The starting design was a 74-residue helical minibinder, modelled against an LRAT domain-containing protein from Gammaproteobacteria.

Target sequence: MPYRAFLMPIYNTVESIIDGCRNRVAPEIGSVLYCDLAFGYMDHSGIYIGDNKIVHLNRHGKIQVTTPRGFINGGTAIHIYVSCRNGVSIGSYLSAERAISMVGASRRYHVLLNNCHQFSCGCLTGNFDNTDNYLWMLKKRSGEHLRANTWRYWDIDLF

Starting binder: NPLVERIAEMMKPQLKALMNGDDVDLSEYIRQVEAGLREMRASAKTDHDPLLFKLIATAEKYLGVLKAERRARQ

Predicted complex (target, then binder):
Amino acid sequence: MPYRAFLMPIYNTVESIIDGCRNRVAPEIGSVLYCDLAFGYMDHSGIYIGDNKIVHLNRHGKIQVTTPRGFINGGTAIHIYVSCRNGVSIGSYLSAERAISMVGASRRYHVLLNNCHQFSCGCLTGNFDNTDNYLWMLKKRSGEHLRANTWRYWDIDLF
Amino acid sequence: NPLVERIAEMMKPQLKALMNGDDVDLSEYIRQVEAGLREMRASAKTDHDPLLFKLIATAEKYLGVLKAERRARQ
Repeated sequence: MPYRAFLMPIYNTVESIIDGCRNRVAPEIGSVLYCDLAFGYMDHSGIYIGDNKIVHLNRHGKIQVTTPRGFINGGTAIHIYVSCRNGVSIGSYLSAERAISMVGASRRYHVLLNNCHQFSCGCLTGNFDNTDNYLWMLKKRSGEHLRANTWRYWDIDLF
Repeated sequence: NPLVERIAEMMKPQLKALMNGDDVDLSEYIRQVEAGLREMRASAKTDHDPLLFKLIATAEKYLGVLKAERRARQ
């Protein structure tokens, strides 16, 4: 599939840009967060646990608590998107609880498998041995488990 | 930014149709993206919205993919 493989990152970027033109929100405990780096080459996700703290699987394969700045890992002017229903942020205490329970654990990192989404989806579903490796799967699981149907920029200063 | 939103909303159904394998008019898609790029580049002279710059770069990449596919079908 030569040219269609190039379309997915473009589509994801266009969708995120549209969402970026909408209202801004603050996350709720257990909201799913993602950021879109390098025009869709990199997308990254995690779970909001309150107090500007995010649990994510980092590039070293460690599940850790981080800050919004740490979550975007050296990017500037990058936006963080929040799971929402009808433009209002939504989360799950259960997902946050699962995320917190996993802090300090390690998972094998695969460059071609976007394993951070496997972690985030595991928090949503309770099954960390999943193959939910793509942003569209993360969005699908968020719809199924949070009833999320929209994504919005987090209204925060990343300095 | 209404310009950014309008151009992105024009591109989204094109991308969906292509990813779905629909039979589309590539020359019409190219014309529409080129027109959007002209509008955005003109706006970028005075508007420093990061989303505008991001969409310009994305549209340029998309245009390259469209033109390469049109050439491949010749």

Every structure and binding outcome here was computed, not measured. The binder laid its first and third helices along a largely hydrophobic helical stretch of the target that included L7, I10, Y11, V14, I17, I18 and C21. Salt bridges flanked this surface, joining binder E5 and E9 to target R22, binder K12 to target E15, and binder K54 to target D36. Each variant was made from the running best, initially this design, and compared with it.

K54→R changed a third-helix lysine that lay against target T13 and I17 while pairing with D36. With it in place, predicted binding was stronger, and the change was carried forward. Arginine kept those contacts, reached target F39 and I78, and hydrogen-bonded to the backbone of T76. Its broad guanidinium group probably let it serve the acid and the backbone together.

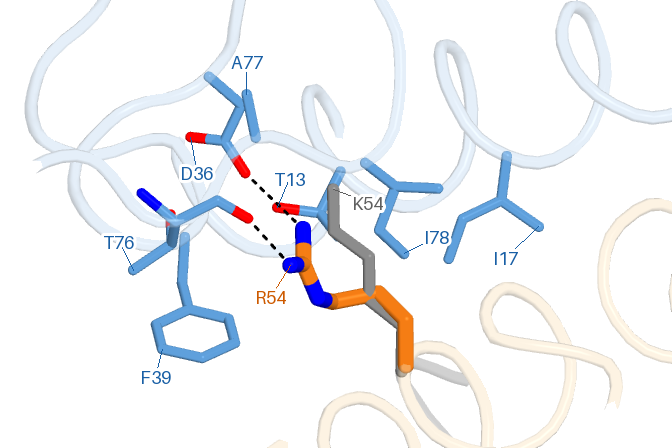
K54→R, with the old side chain gray, the new one orange, and target residues including D36, F39, T76 and I78 blue. Dashes in these pictures mark polar contacts in a single prediction; the description keeps to bonds found in a majority of the models.

L51→F replaced a third-helix leucine touching target I17, G20, I78 and H79. What this variant did to predicted binding was reduce it, so leucine stayed. Phenylalanine lost target I78, suggesting that a flat ring fitted this spot less well than a branched chain.

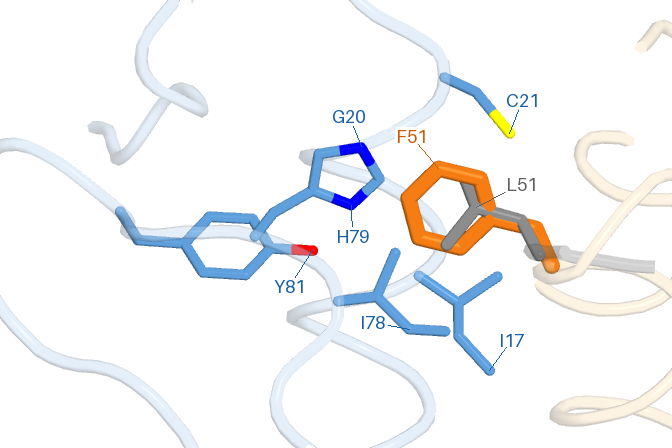
L51→F among target I17, G20, I78 and H79.

V4→N altered a first-helix valine resting on target C21. The prediction was that it strongly disfavored complex formation, and it was dropped. Asparagine hardly reached that cysteine, and binder L51 lost target G20. A polar amide was probably a poor substitute in this small hydrophobic contact.

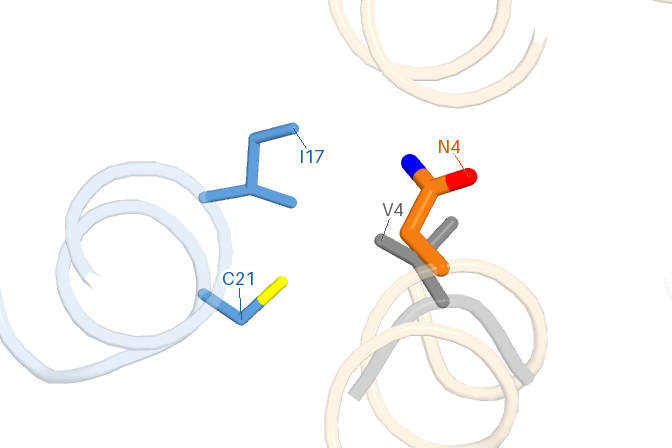
V4→N beside target I17 and C21.

K12→M replaced the first-helix lysine that lay across target Y11 and I18 and paired with E15. Computed binding was about the same, and lysine was retained. Methionine gave up the salt bridge but touched target Y11, V14, E15 and I18, so added nonpolar contact may have offset the lost charge pairing.

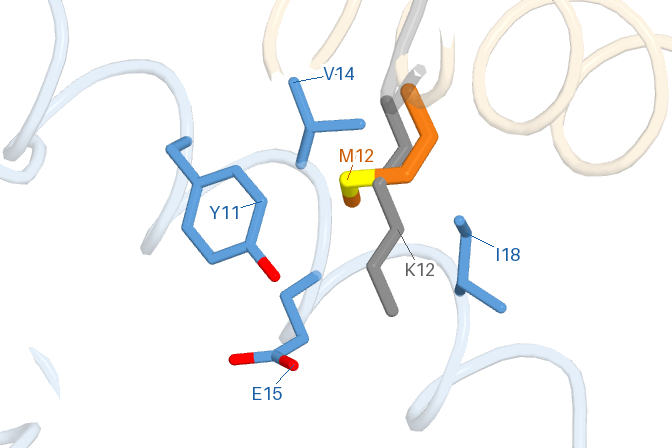
K12→M with target Y11, V14, E15 and I18.

E9→F changed a first-helix glutamate that touched target I18 and paired with R22. With phenylalanine in place, predicted binding was weaker than for the running best. The ring still met target I18, but the salt bridge was gone, and contacts gained elsewhere apparently did not repay that loss.

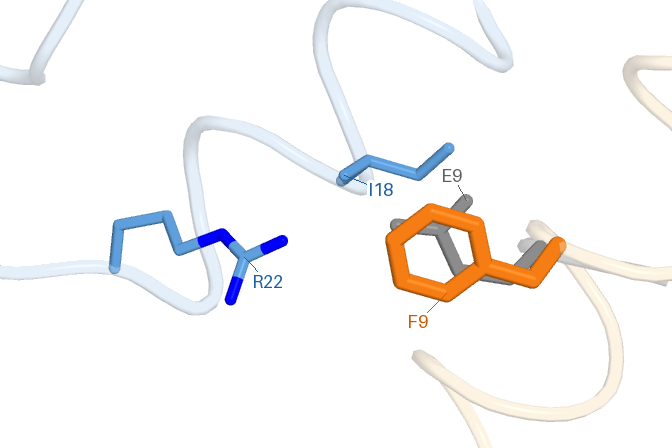
E9→F near target I18 and R22.

L55→P exchanged a third-helix leucine seated on target I17. Its effect on modelled binding was a large reduction. Proline still touched I17, but binder K16, P50 and L51 lost target Y11, I78 and G20, respectively. Lacking a backbone amide hydrogen, proline may have distorted the helix and shifted the binder's seating.

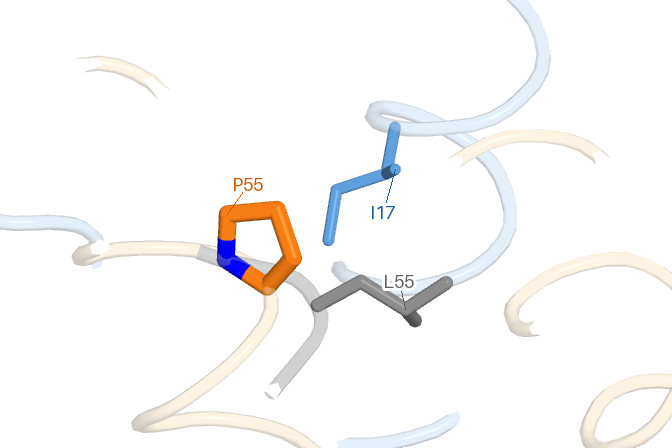
L55→P beside target I17.

P50→N replaced a proline early in the third helix that leaned on target I78. By prediction, it likely disfavored complex formation. Asparagine kept that contact, but binder L51 lost target H79 and binder R54 lost target I78. Proline is often comfortable near a helix's start, and here its rigidity may have positioned its neighbors.

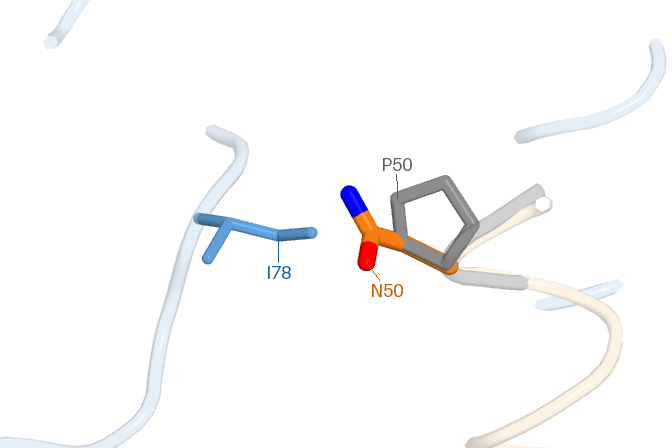
P50→N beside target I78.

R54→V changed the arginine that linked target D36 and T76 and touched T13, I17, F39 and I78. Computed binding came out weaker. Of those partners, valine kept only I17, presumably because it was too short to span the site and could offer neither charge nor side-chain hydrogen bonds.

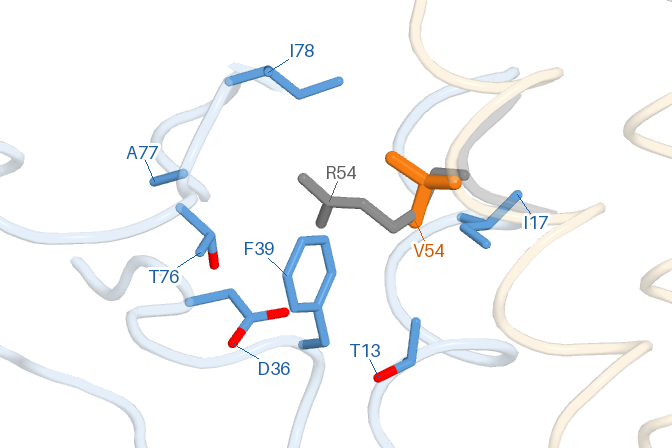
R54→V with target T13, I17, D36, F39, T76 and I78.

L55→Q again replaced the leucine resting on target I17. With glutamine there, the binder was predicted to hold more weakly than the running best. The I17 contact survived, while binder R54 lost target I78. A polar amide probably complemented the target's isoleucine less well than leucine had.

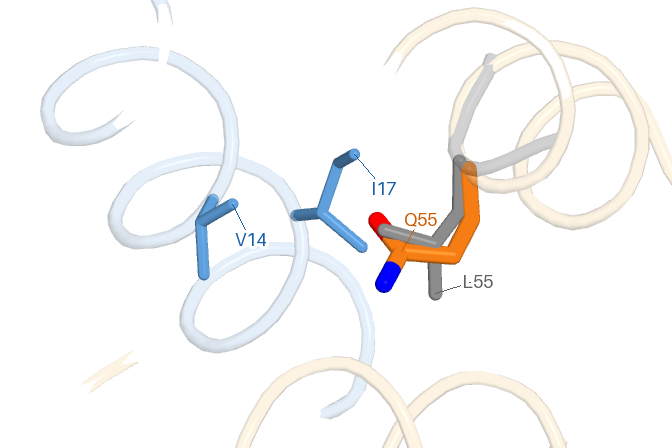
L55→Q near target V14 and I17.

R54→H put a ring in place of the arginine spanning target D36, F39 and T76. What this did to predicted binding was reduce it sharply. Histidine touched target T13, I17 and I78 and hydrogen-bonded to D36, but lost the salt bridge, F39 and the T76 bond. Its shorter reach and usually neutral state probably mattered, though the contacts did not explain why it fared worse than valine.

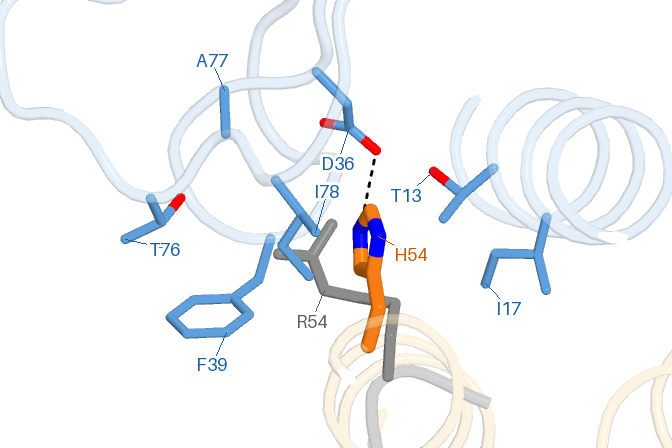
R54→H among target T13, I17, D36, F39, T76 and I78.

L55→Y swapped the leucine against target I17 for an aromatic residue. It was predicted to disfavor complex formation heavily. Tyrosine still met I17, but binder V4, P50 and L51 lost target C21, I78 and G20, respectively. The bulky ring may have wedged the surrounding surfaces apart.

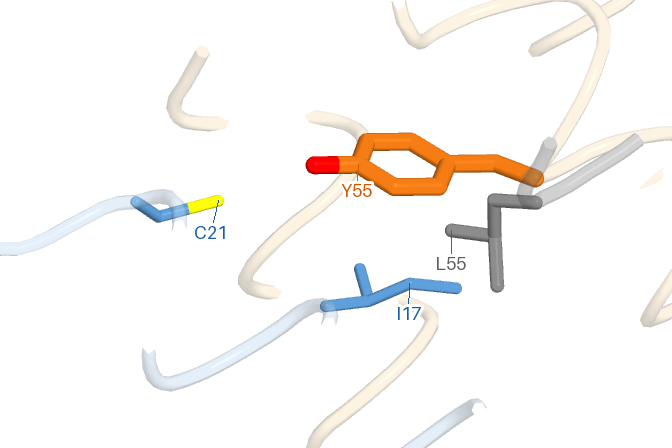
L55→Y near target I17 and C21.

K61→R, made on a running best that still carried only K54→R, changed a third-helix lysine touching target I10. The computation gave tighter binding, and the change was kept. Arginine retained I10 and both contacted and hydrogen-bonded to target Y41, while binder M11 and L18 picked up target V14 and L7. Extending the interface onto the target's loop plausibly contributed.

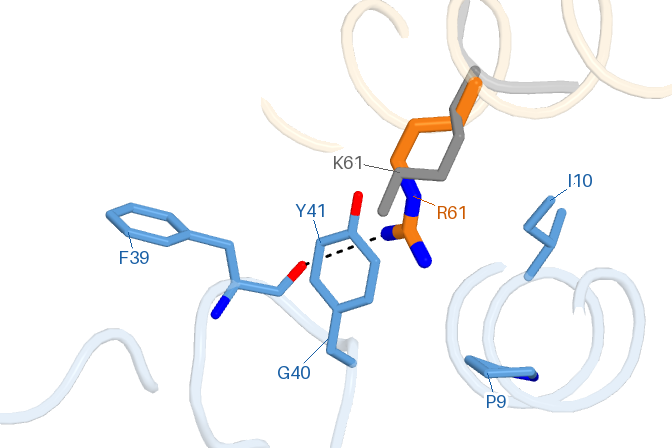
K61→R with target I10, F39 and Y41.

R54→K restored the original lysine in place of the arginine that engaged target D36, F39 and T76. With this reversal in place, predicted binding was weaker, so arginine stayed. Lysine kept the salt bridge and touched target T13, I17 and I78, but lost F39 and the T76 hydrogen bond. Positive charge thus seemed to be only part of what arginine supplied.

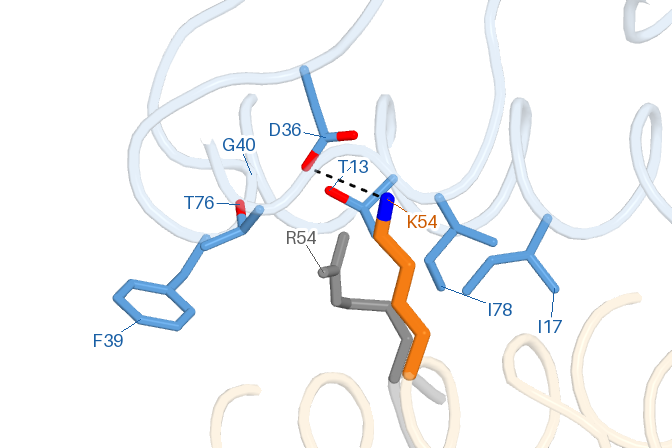
R54→K among target T13, I17, D36, F39, T76 and I78.

E69→M changed a glutamate late in the third helix that lay against target Y3. What it did to modelled binding was improve it, and it joined both arginines in the running best. Methionine also lay against Y3, and binder L51 traded target H79 for I17, while binder R73 lost its hydrogen bond to target Y3. A nonpolar, sulfur-containing chain may have suited the aromatic ring better than a carboxylate.

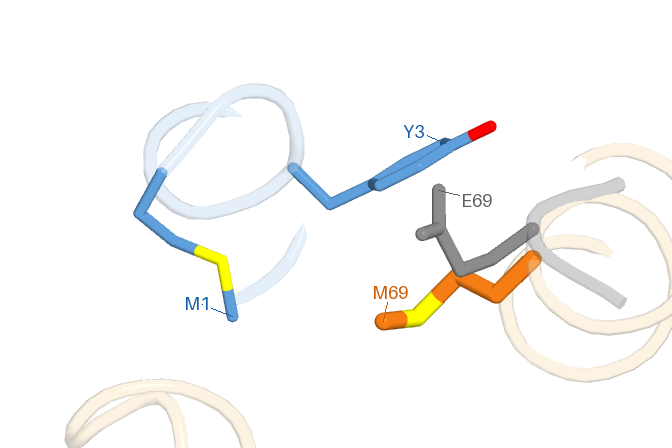
E69→M near target M1 and Y3.

A68→L enlarged a third-helix alanine that only grazed target Y3. It was predicted to leave complex formation essentially unaffected, and was not kept. Leucine made scarcely any contact with Y3 either, suggesting that the position was too peripheral for extra bulk to count.

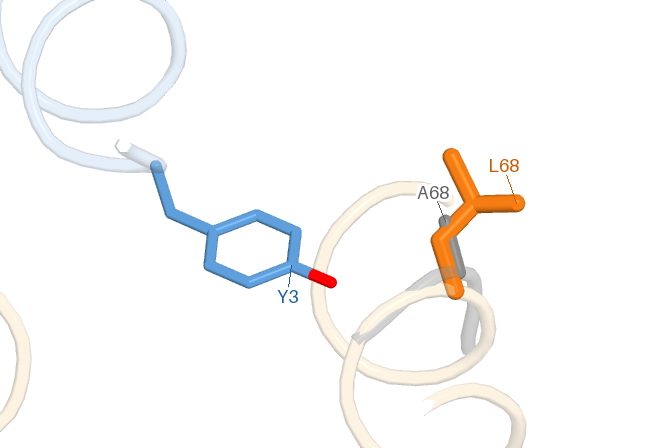
A68→L near target Y3.

R54→H was tried again, now alongside binder R61 and M69, with the arginine still linking target D36 and T76. Computed binding was far weaker. Histidine touched target T13, I17 and I78 but bonded to neither D36 nor T76. The changes elsewhere apparently had not lessened the dependence on this site.

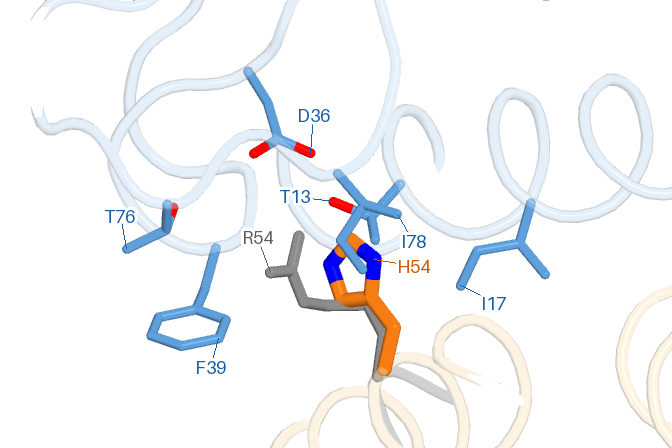
R54→H with target T13, I17, D36, F39, T76 and I78.

E5→D shortened a first-helix glutamate that touched target C21 and R22 and formed a salt bridge with the latter. With aspartate in place, predicted binding was about the same as for the running best, which kept glutamate. Aspartate lay less closely against R22 but preserved the bridge and the C21 contact, suggesting that charge mattered more than length.

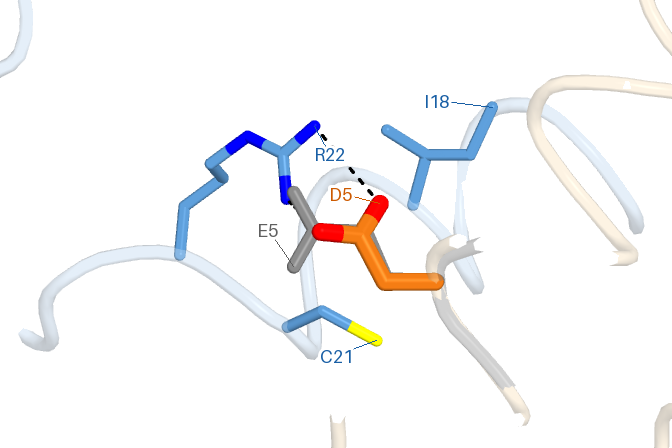
E5→D near target I18, C21 and R22.

E5→R reversed the charge of that same glutamate beside target C21 and R22. Its effect on predicted binding was a steep reduction. Arginine still touched C21 but brought a positive charge close to target R22, and binder M11 and L51 lost hydrophobic contacts. Repulsion in place of attraction probably unsettled the wider interface.

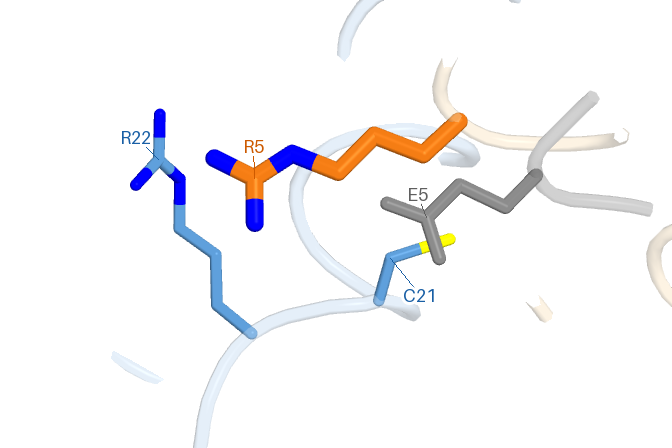
E5→R beside target C21 and R22.

The best design overall was K54→R/K61→R/E69→M. It was predicted to bind far better than the starting design, with a confidently modelled interface.

Final binder: NPLVERIAEMMKPQLKALMNGDDVDLSEYIRQVEAGLREMRASAKTDHDPLLFRLIATAERYLGVLKAMRRARQ

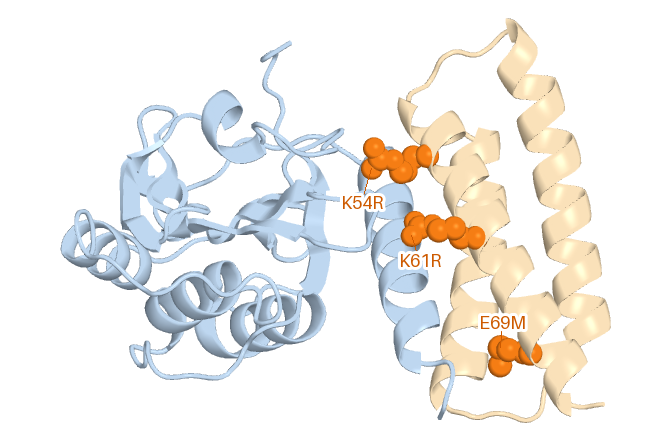
The whole final complex, with the target pale blue, the binder pale orange, and side chains that differ from the start as orange spheres.

Against this target, the predictions favored a hydrophobic face bordered by specific polar partners. Binder A8, M11, L15, L18, M19, T58, Y62 and V65 covered the target's helical surface, though none was varied. Among the tested positions, the predictions preferred valine at 4, proline at 50 and leucines at 51 and 55, fitted around target I17, G20, C21 and I78. They favored arginine at 54 to link target D36 with the T76 backbone, arginine at 61 to reach the target's F39–Y41 loop, and methionine at 69 against target Y3. Opposite target R22, they favored either acid at binder position 5 and glutamate at 9, while methionine at 12 and leucine at 68 made little difference. They counted against polar amides at 4, 50 and 55, aromatic rings at 9, 51 and 55, proline at 55, a positive charge at 5, and every replacement tried for the arginine at 54.